User: A glutamate sits amid a helical site on Syntaxin-71-like, from Pentapetalae, with other acidic residues and some aromatic rings around it. How does this nanobody meet that surface?

Target: MSVIDILTRVDAIYKKYEKYDIEKQKDSNIVGDDAFARLYTAVEFDIEAALQKAETASQEKSRASAMAINVEIRRTKARLLDEVPKLQRLAVKKLKSFSARLESEKVMWWST

Starting nanobody: EVQLVESGGGLVQAGGSLRLSCVASGITVSENRIAWYRQPPGNERDWVATIGLLLTMYADSVKGRFTVSRDNAKNTLYLQMNSLEPEDTATYYCWDYRNRIWGQGTLVTVSS

Here is the predicted structure of the unmutated complex.
């Protein structure tokens, strides 16, 4: 799995998460305490680092230096692959919480 | 087809400001991770800034002087460069991570 494949999967997870955050109209009001947002921030940094190293390696004239950079890229990819399932689980957790709130609001509407 | 077109480069005095544009087609700037890179004369491309889906990240050398923003209506990414220094002289490129597409570049020359 390439870094671009990992990026594509991570972006799809984020777009689903972002959709529910917008629909909720941010009534909870504390963005920095969101476990999904905190992990996604770390994932974004790791993806950026891997992509920058890949660009550096493509320009590197020394075979030894390019190999060293590619070792670092592989290390970062391994970390990303461990983090993607965690990110997906947090996104699913957010979806369940949003759905429960939506059902609660429907019941409140009907009881008035 | 994905295409990125940079513009806004030119000659500017040290301490001055310049705004670069990156017009995208084939992708939506609000849904994609796009970066600014620069290539000083005779040197490799260096990372400048990335606007991700959540974070905007800057190289240490430009923090506090450069700002990236999106204009979704024009499908355009901007790089606002303030307090320019001669060391900022380079060809500036935007780069789409997912499709691995570079723009043609726009030359910025900062004179003392």
């Amino acid at each position: 799995m390439s870094v671009i494949d990992i990026l594509t999967r991570v972006d799809a997870i984020y777009k689903k998460y972002e959709k529910y955050d917008i629909e909720k109209q941010k009534d909870s009001n504390i963005v920095g305490d969101d476990a999904f947002a905190r992990l996604y921030t770390a994932v974004e940094f790791d993806i950026e680092a891997a992509l920058q190293k890949a660009e550096t390696a493509s320009q590197e004239k020394s075979r030894a230096s390019a190999m060293a950079i590619n070792v670092e890229i592989r290390r970062t990819k391994a970390r990303l692959l461990d983090e993607v399932p965690k990110l997906q689980r947090l996104a699913v957790k957010k979806l369940k919480s949003f759905s429960a709130r939506l059902e609660s609001e429907k019941v409140m509407w009907w009881s008035t | 087809e994905v295409q990125l077109v940079e513009s806004g480069g030119g000659l500017v005095q040290a301490g001055g400001s310049l705004r670069l544009s990156c017009v995208a087609s084939g992708i939506t700037v609000s849904e994609n991770r796009i970066a600014w890179y620069r290539q000083p004369p005779g040197n490799e491309r260096d990372w400048v800034a990335t606007i991700g889906l959540l974070l905007t990240m800057y190289a240490d050398s430009v923090k506090g002087r450069f700002t990236v923003s999106r204009d979704n209506a024009k499908n355009t990414l901007y790089l606002q460069m303030n307090s320019l220094e001669p060391e900022d002289t380079a060809t500036y490129y935007c780069w789409d991570y997912r499709n691995r597409i570079w723009g043609q570049g726009t030359l910025v020359t900062v004179s003392s």

Reply: All structures and outcomes here are computed from modelled interfaces, not measured. Numbering is sequential along each chain, with no antibody scheme.

That glutamate is target Glu44, which forms hydrogen bonds with the CDR2 backbone at binder Leu53, Leu54 and Leu55. Binder Arg33, in CDR1, makes salt bridges to target Asp11 and Glu44, and binder Arg98, in CDR3, also pairs with Asp11. Target Glu48 accepts hydrogen bonds from binder Trp47, Thr50 and Tyr97, while the framework covers target Glu55 and Gln59.

User: What does L55M do in CDR2?

Reply: It is computed to be neutral, so the starting design remains the running best. Leucine lies against target Thr41, Glu44 and Phe45, whereas methionine meets target Ala49 and Gln52. The nanobody docks differently, so this says little about how methionine would fit the original spot.

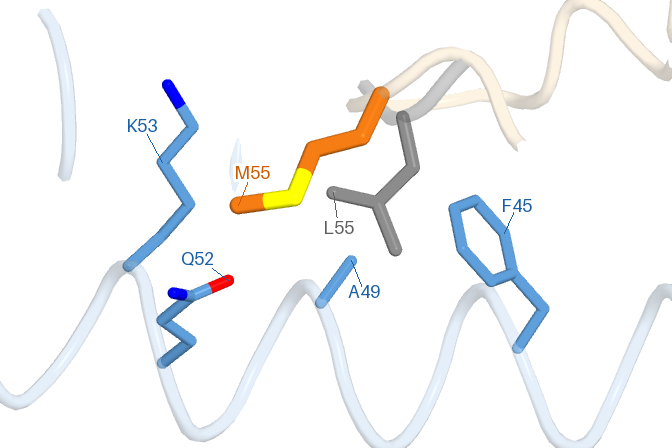
L55M with the old binder laid onto the new pose, showing the old side chain in gray, the new in orange, and target Phe45, Ala49 and Gln52 in blue. Only one of the repeated predictions is pictured each time, with dashes for its possible hydrogen bonds; the text counts only contacts that most of the models share.

User: And L54S, next door?

Reply: This replacement is computed to be favorable and gives a new running best. Leucine touches target Tyr14 and Tyr40, with a backbone hydrogen bond to target Glu44; serine keeps only the Tyr14 contact. Binder Met57 gains contact with target Glu44, though other contacts disappear. A small polar residue may sit more easily here, but the contacts alone do not explain the gain.

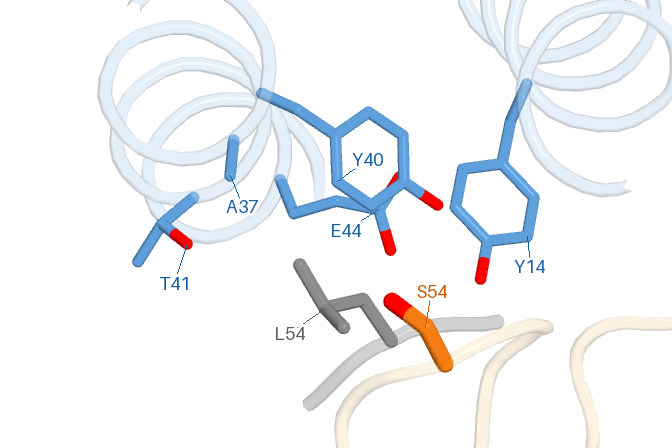
L54S beside target Tyr14, Tyr40 and Glu44.

User: How does R33Y fare in CDR1?

Reply: It is computed to be strongly unfavorable. In the running best, binder Arg33 rests on target Leu7 and forms salt bridges with target Glu44 and Glu48. The tyrosine design has no reliable placement, plausibly because a neutral ring cannot offset those negative charges.

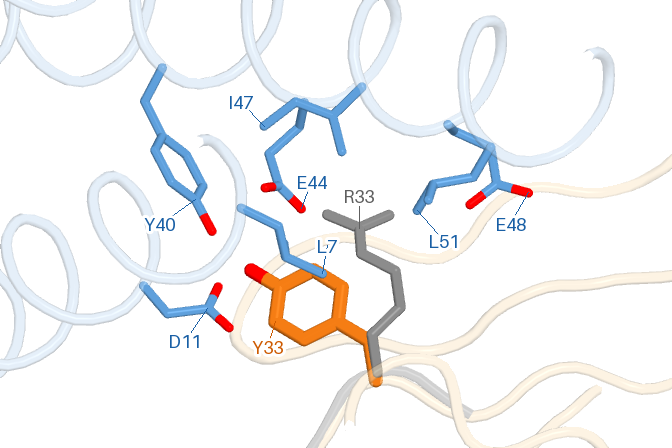
R33Y laid onto the earlier pose, near target Leu7, Glu44 and Glu48.

User: What about R33A together with L55F?

Reply: The pair is computed to be strongly unfavorable, and how it docks is uncertain. Alanine cannot make the arginine's salt bridges, and phenylalanine puts a ring where leucine meets target Thr41 and Glu44. Either replacement, or both, could be responsible.

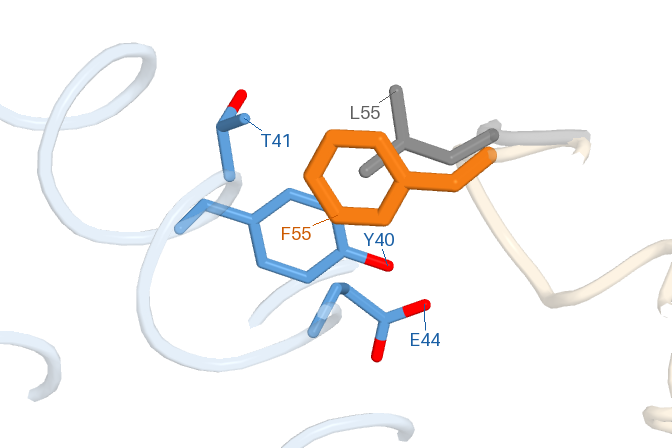
L55F laid onto the earlier pose, near target Tyr40, Thr41 and Glu44.

User: And R33T alone?

Reply: Threonine is computed to be unfavorable, with no dependable binding geometry. It is polar, but probably lacks the reach and charge that let arginine engage target Glu44 and Glu48.

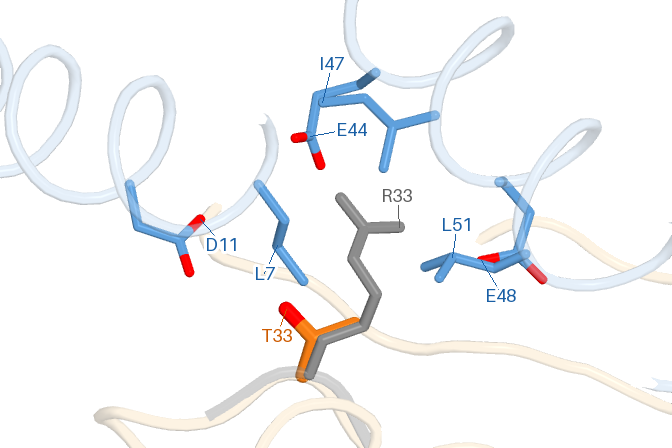
R33T laid onto the earlier pose, near target Leu7, Glu44 and Glu48.

User: What happens with L55P?

Reply: The design is computed to be strongly unfavorable. Leucine's contact with target Thr41 and Glu44 gives way to an uncertain arrangement. Proline restricts the backbone and has no amide hydrogen, so it may distort this stretch of CDR2.

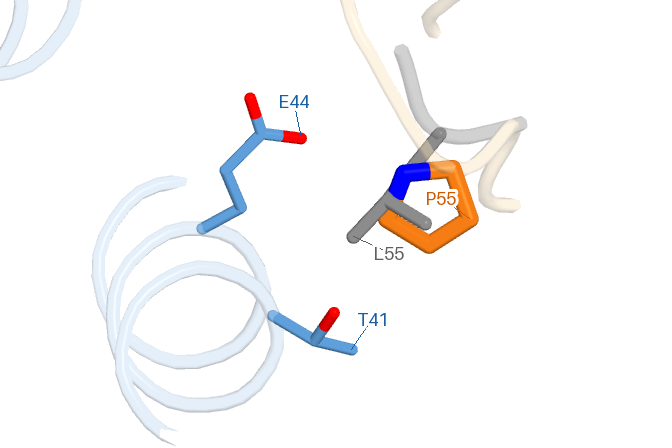
L55P beside target Thr41 and Glu44.

User: What does M57Y do, further along CDR2?

Reply: Computed to be favorable, it joins Ser54 in the running best. Methionine lies along target Glu44, Phe45 and Glu48. Tyrosine still covers Phe45 and Glu48, and adds hydrogen bonds to target Glu44 and the backbone of Phe45. The new side chain's fit apparently outweighs the contacts that binder Trp47 and Tyr97 lose with target Glu48.

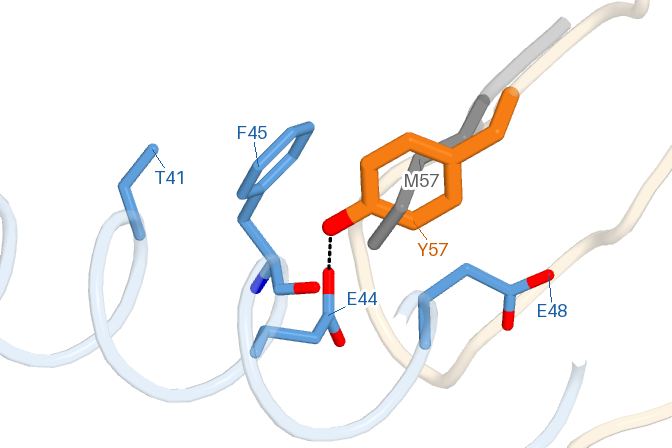
M57Y beside target Glu44, Phe45 and Glu48.

User: What if S54L restores the original leucine?

Reply: The reversal is computed to be strongly unfavorable. Serine touches target Tyr14, while the leucine design cannot be placed with confidence. Since the starting design accommodates leucine, its bulk may be harder to fit once binder Tyr57 is present.

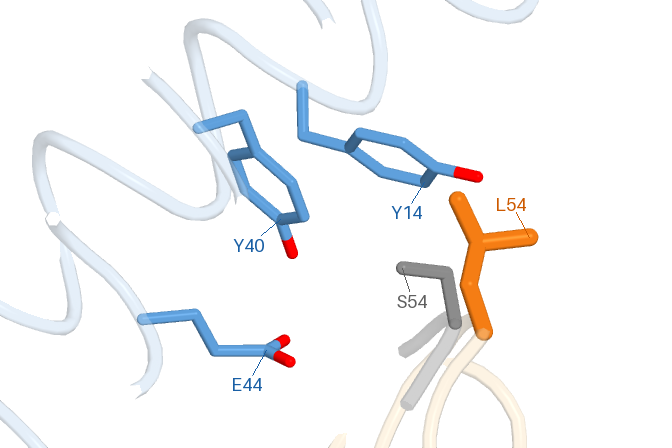
S54L laid onto the earlier pose, near target Tyr14, Tyr40 and Glu44.

User: How about R98N in CDR3?

Reply: That replacement is computed to be unfavorable. The salt bridge to target Asp11 goes, and asparagine only grazes target Leu7, Thr8 and Asp11. CDR2 contacts also shift, with binder Tyr57 losing its hydrogen bond to the target backbone. Leaving Asp11 without its charged partner is a likely cost.

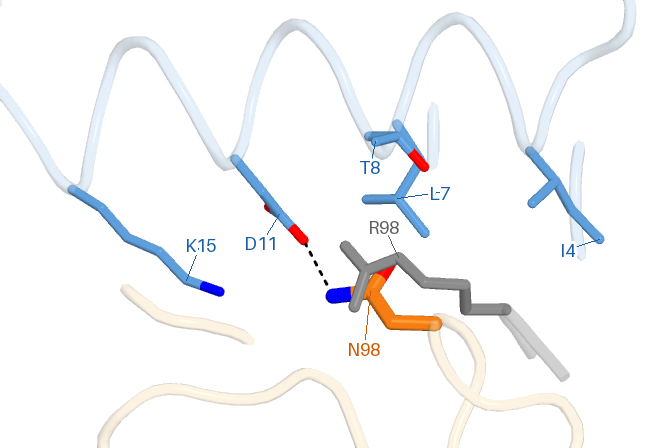
R98N beside target Leu7, Thr8 and Asp11.

User: And L53N combined with R98N?

Reply: Together they are computed to be favorable, and both enter the running best. Binder Leu53 touches target Asp11, Tyr14 and Lys15. Asparagine there sits against target Tyr14 and Tyr40, hydrogen-bonds to Tyr40 and bonds through its backbone to target Glu44. Binder Asn98 remains marginal, but binder Arg33 now pairs with target Asp11 and leaves Glu48, and binder Ser54 gains a hydrogen bond to target Thr41.

Because R98N alone is unfavorable, the gain points to L53N, at least in this pairing. An amide probably suits these polar surroundings better than leucine.

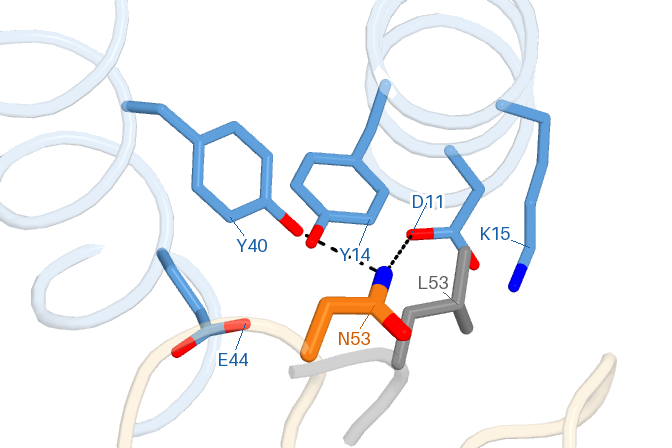
L53N beside target Tyr14, Tyr40 and Glu44.

User: What comes of R33K with S54D?

Reply: This design is computed to be strongly unfavorable and has no trustworthy pose. It alters both the arginine paired with target Asp11 and the serine bonded to target Thr41. Aspartate may be repelled by target Glu44, but the two effects cannot be separated here.

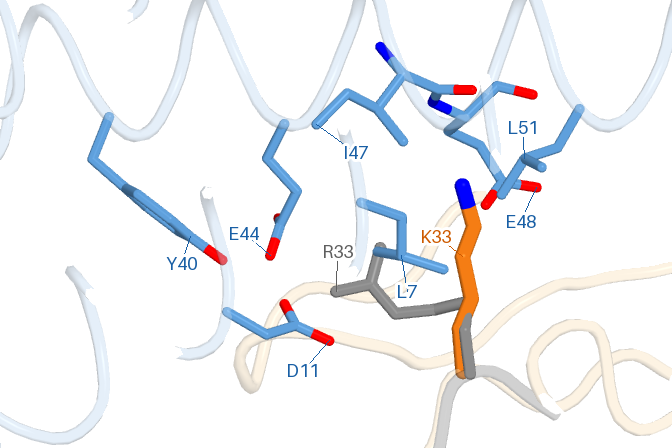
R33K laid onto the earlier pose, near target Leu7, Asp11 and Glu44.

User: What does W95L do in CDR3?

Reply: Leucine is computed to be favorable and is carried into the running best. Like tryptophan, it only brushes target Glu55. Elsewhere, the binder's own Glu44, in the framework, gains contact with target Gln59. These small differences do not clearly explain the improvement.

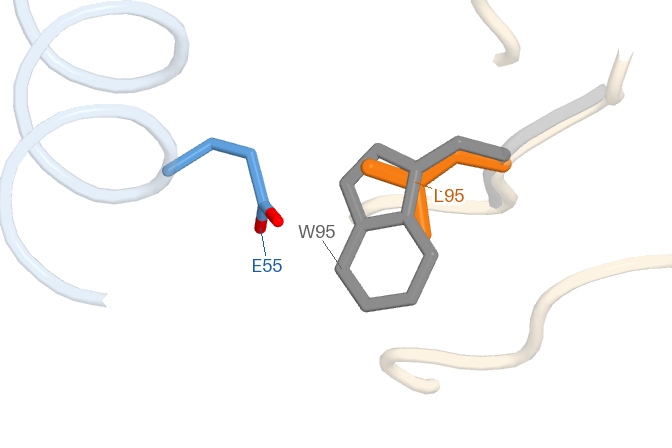
W95L beside target Glu55.

User: And Y57F, which removes a hydroxyl?

Reply: The effect is computed to be neutral, so the running best keeps tyrosine. Phenylalanine loses the hydrogen bond to target Glu44 but still lies against Glu44, Phase45 and Glu48. The ring may therefore matter more than the hydroxyl, although new polar contacts from binder Arg33, Asn53 and Ser54 could be compensating.

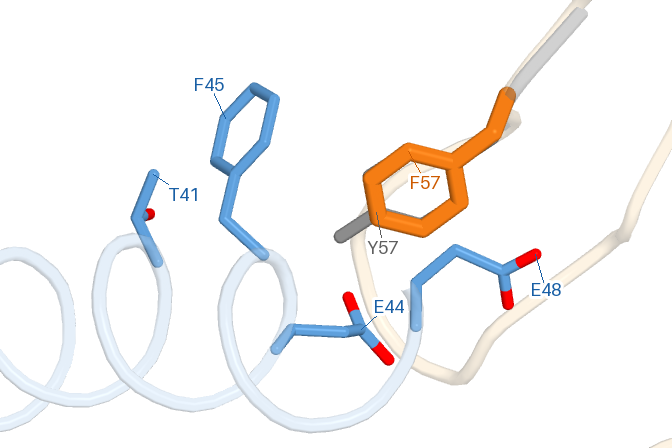
Y57F beside target Glu44, Phe45 and Glu48.

User: How does R33N fare?

Reply: It is computed to be strongly unfavorable, leaving the docking unresolved. Asparagine is short and neutral, so it presumably cannot both lie along target Leu7 and pair with target Asp11 as arginine does.

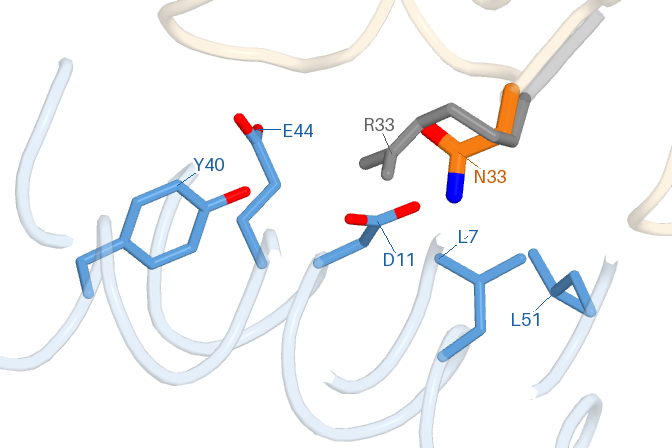
R33N laid onto the earlier pose, near target Leu7, Asp11 and Glu44.

User: What about R33Y plus Y97F?

Reply: The combination is computed to be strongly unfavorable. Beforehand, binder Arg33 pairs with target Asp11 and binder Tyr97 leans on target Leu51; afterward, no convincing complex emerges. R33Y alone is very costly in an earlier design, so this reveals little about Y97F.

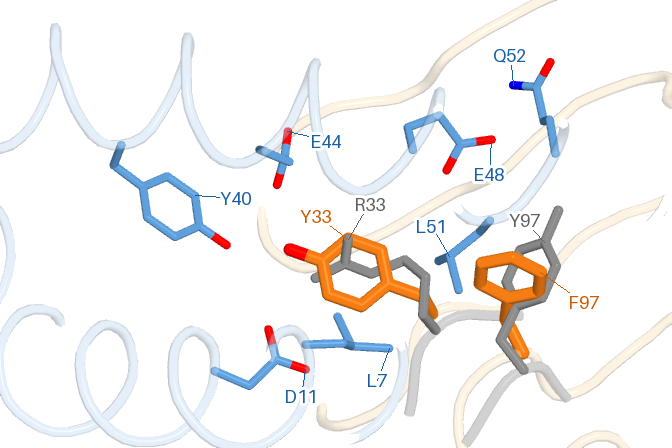
R33Y and Y97F laid onto the earlier pose, near target Asp11, Glu48 and Leu51.

User: What is the effect of L55K?

Reply: Lysine is computed to be strongly unfavorable. Leucine touches target Thr41 while its backbone bonds to target Glu44, and the lysine design has no settled position. A nearby acid does not guarantee that a positive charge helps; the neutral result with methionine suggests a preference for nonpolar chains.

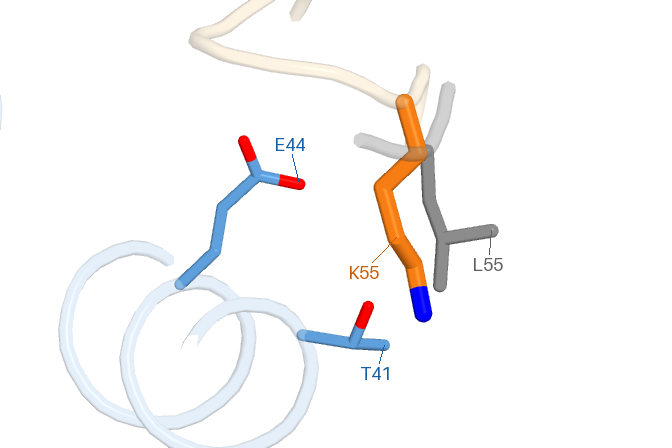
L55K laid onto the earlier pose, near target Thr41 and Glu44.

User: And R33K by itself?

Reply: Even with the charge preserved, it is computed to be strongly unfavorable, and the nanobody cannot be placed reliably. Arginine's longer reach and flat guanidinium group, which can donate several hydrogen bonds, may be what allows it to rest on target Leu7 while engaging target Asp11.

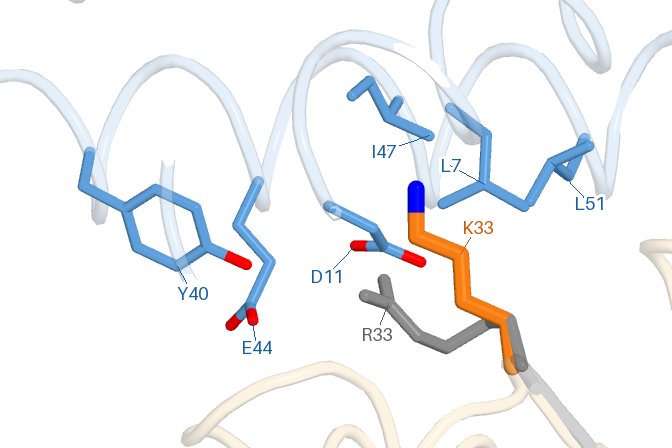
R33K laid onto the earlier pose, near target Leu7, Asp11 and Glu44.

User: What does T50Y do in CDR2?

Reply: This replacement is computed to be strongly unfavorable. Threonine touches target Glu48 and hydrogen-bonds to it; tyrosine still touches it but bonds to target Glu44 instead. Despite some gains elsewhere, binder Ser30 loses its backbone bond to target Lys15, and binder Asn53 its packing against target Tyr40. The large ring probably shifts the surrounding interface.

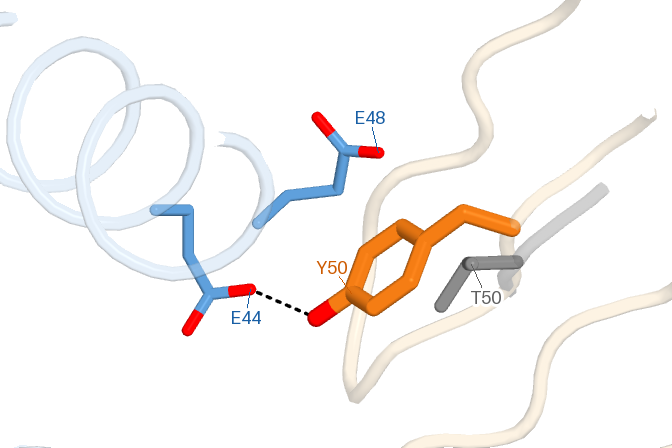
T50Y beside target Glu44 and Glu48.

User: And G52D, in the same loop?

Reply: Aspartate is computed to be strongly unfavorable, with no well-defined pose. Glycine sits just within reach of target Glu44, so an acidic side chain could bring both crowding and charge repulsion.

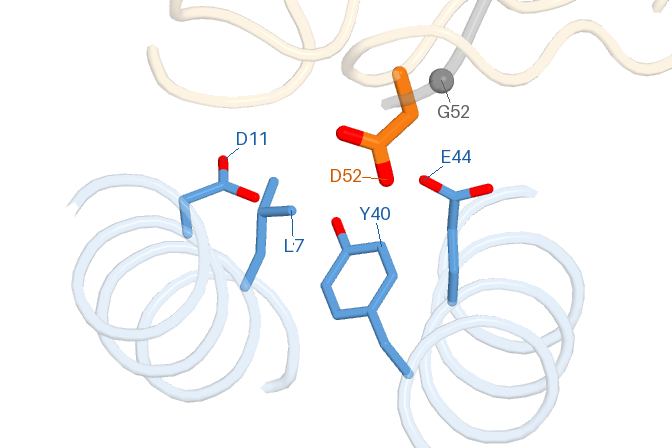
G52D laid onto the earlier pose, near target Asp11, Tyr40 and Glu44.

User: Which design is best overall?

Reply: It carries L53N, L54S, M57Y, W95L and R98N. Compared with the start, it is computed to be far more favorable, and its interface is predicted with confidence.

Final nanobody: EVQLVESGGGLVQAGGSLRLSCVASGITVSENRIAWYRQPPGNERDWVATIGNSLTYYADSVKGRFTVSRDNAKNTLYLQMNSLEPEDTATYYCLDYNNRIWGQGTLVTVSS

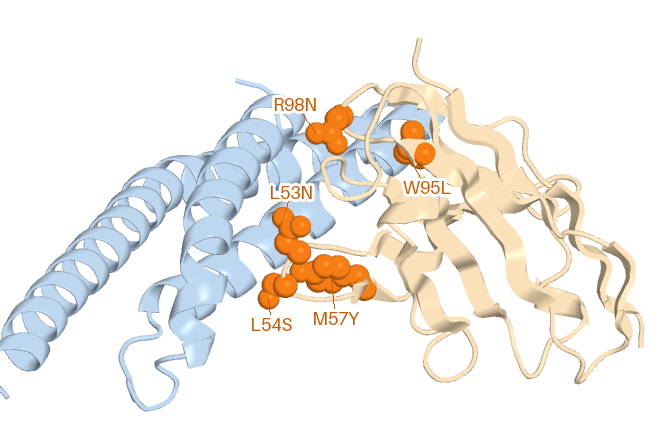
The whole final complex, with the target pale blue, the binder pale orange and the side chains that differ from the start as orange spheres.

User: What does this target want from a binder?

Reply: The predictions favor arginine at binder position 33, lying on target Leu7 and paired with a nearby acid, Asp11 in the final design. Even lysine does not substitute.

In CDR2, they favor a backbone that hydrogen-bonds to target Glu44, with small polar side chains, Asn53 and Ser54, facing target Tyr14, Tyr40 and Thr41. Binder position 55 suits leucine, or methionine in another pose, and position 57 suits an aromatic ring against target Phe45 and Glu48. Binder Trp47 and Thr50 hydrogen-bond to target Glu48, and the framework covers target Glu55 and Gln59. Leucine is preferred to tryptophan at binder position 95, for unclear reasons.

The predictions disfavor tyrosine at binder position 50, aspartate at 52, leucine at 54, and proline or lysine at 55. Giving up binder Arg98 is tolerated here only alongside Asn53, in a design where binder Arg33 takes over the pairing with target Asp11.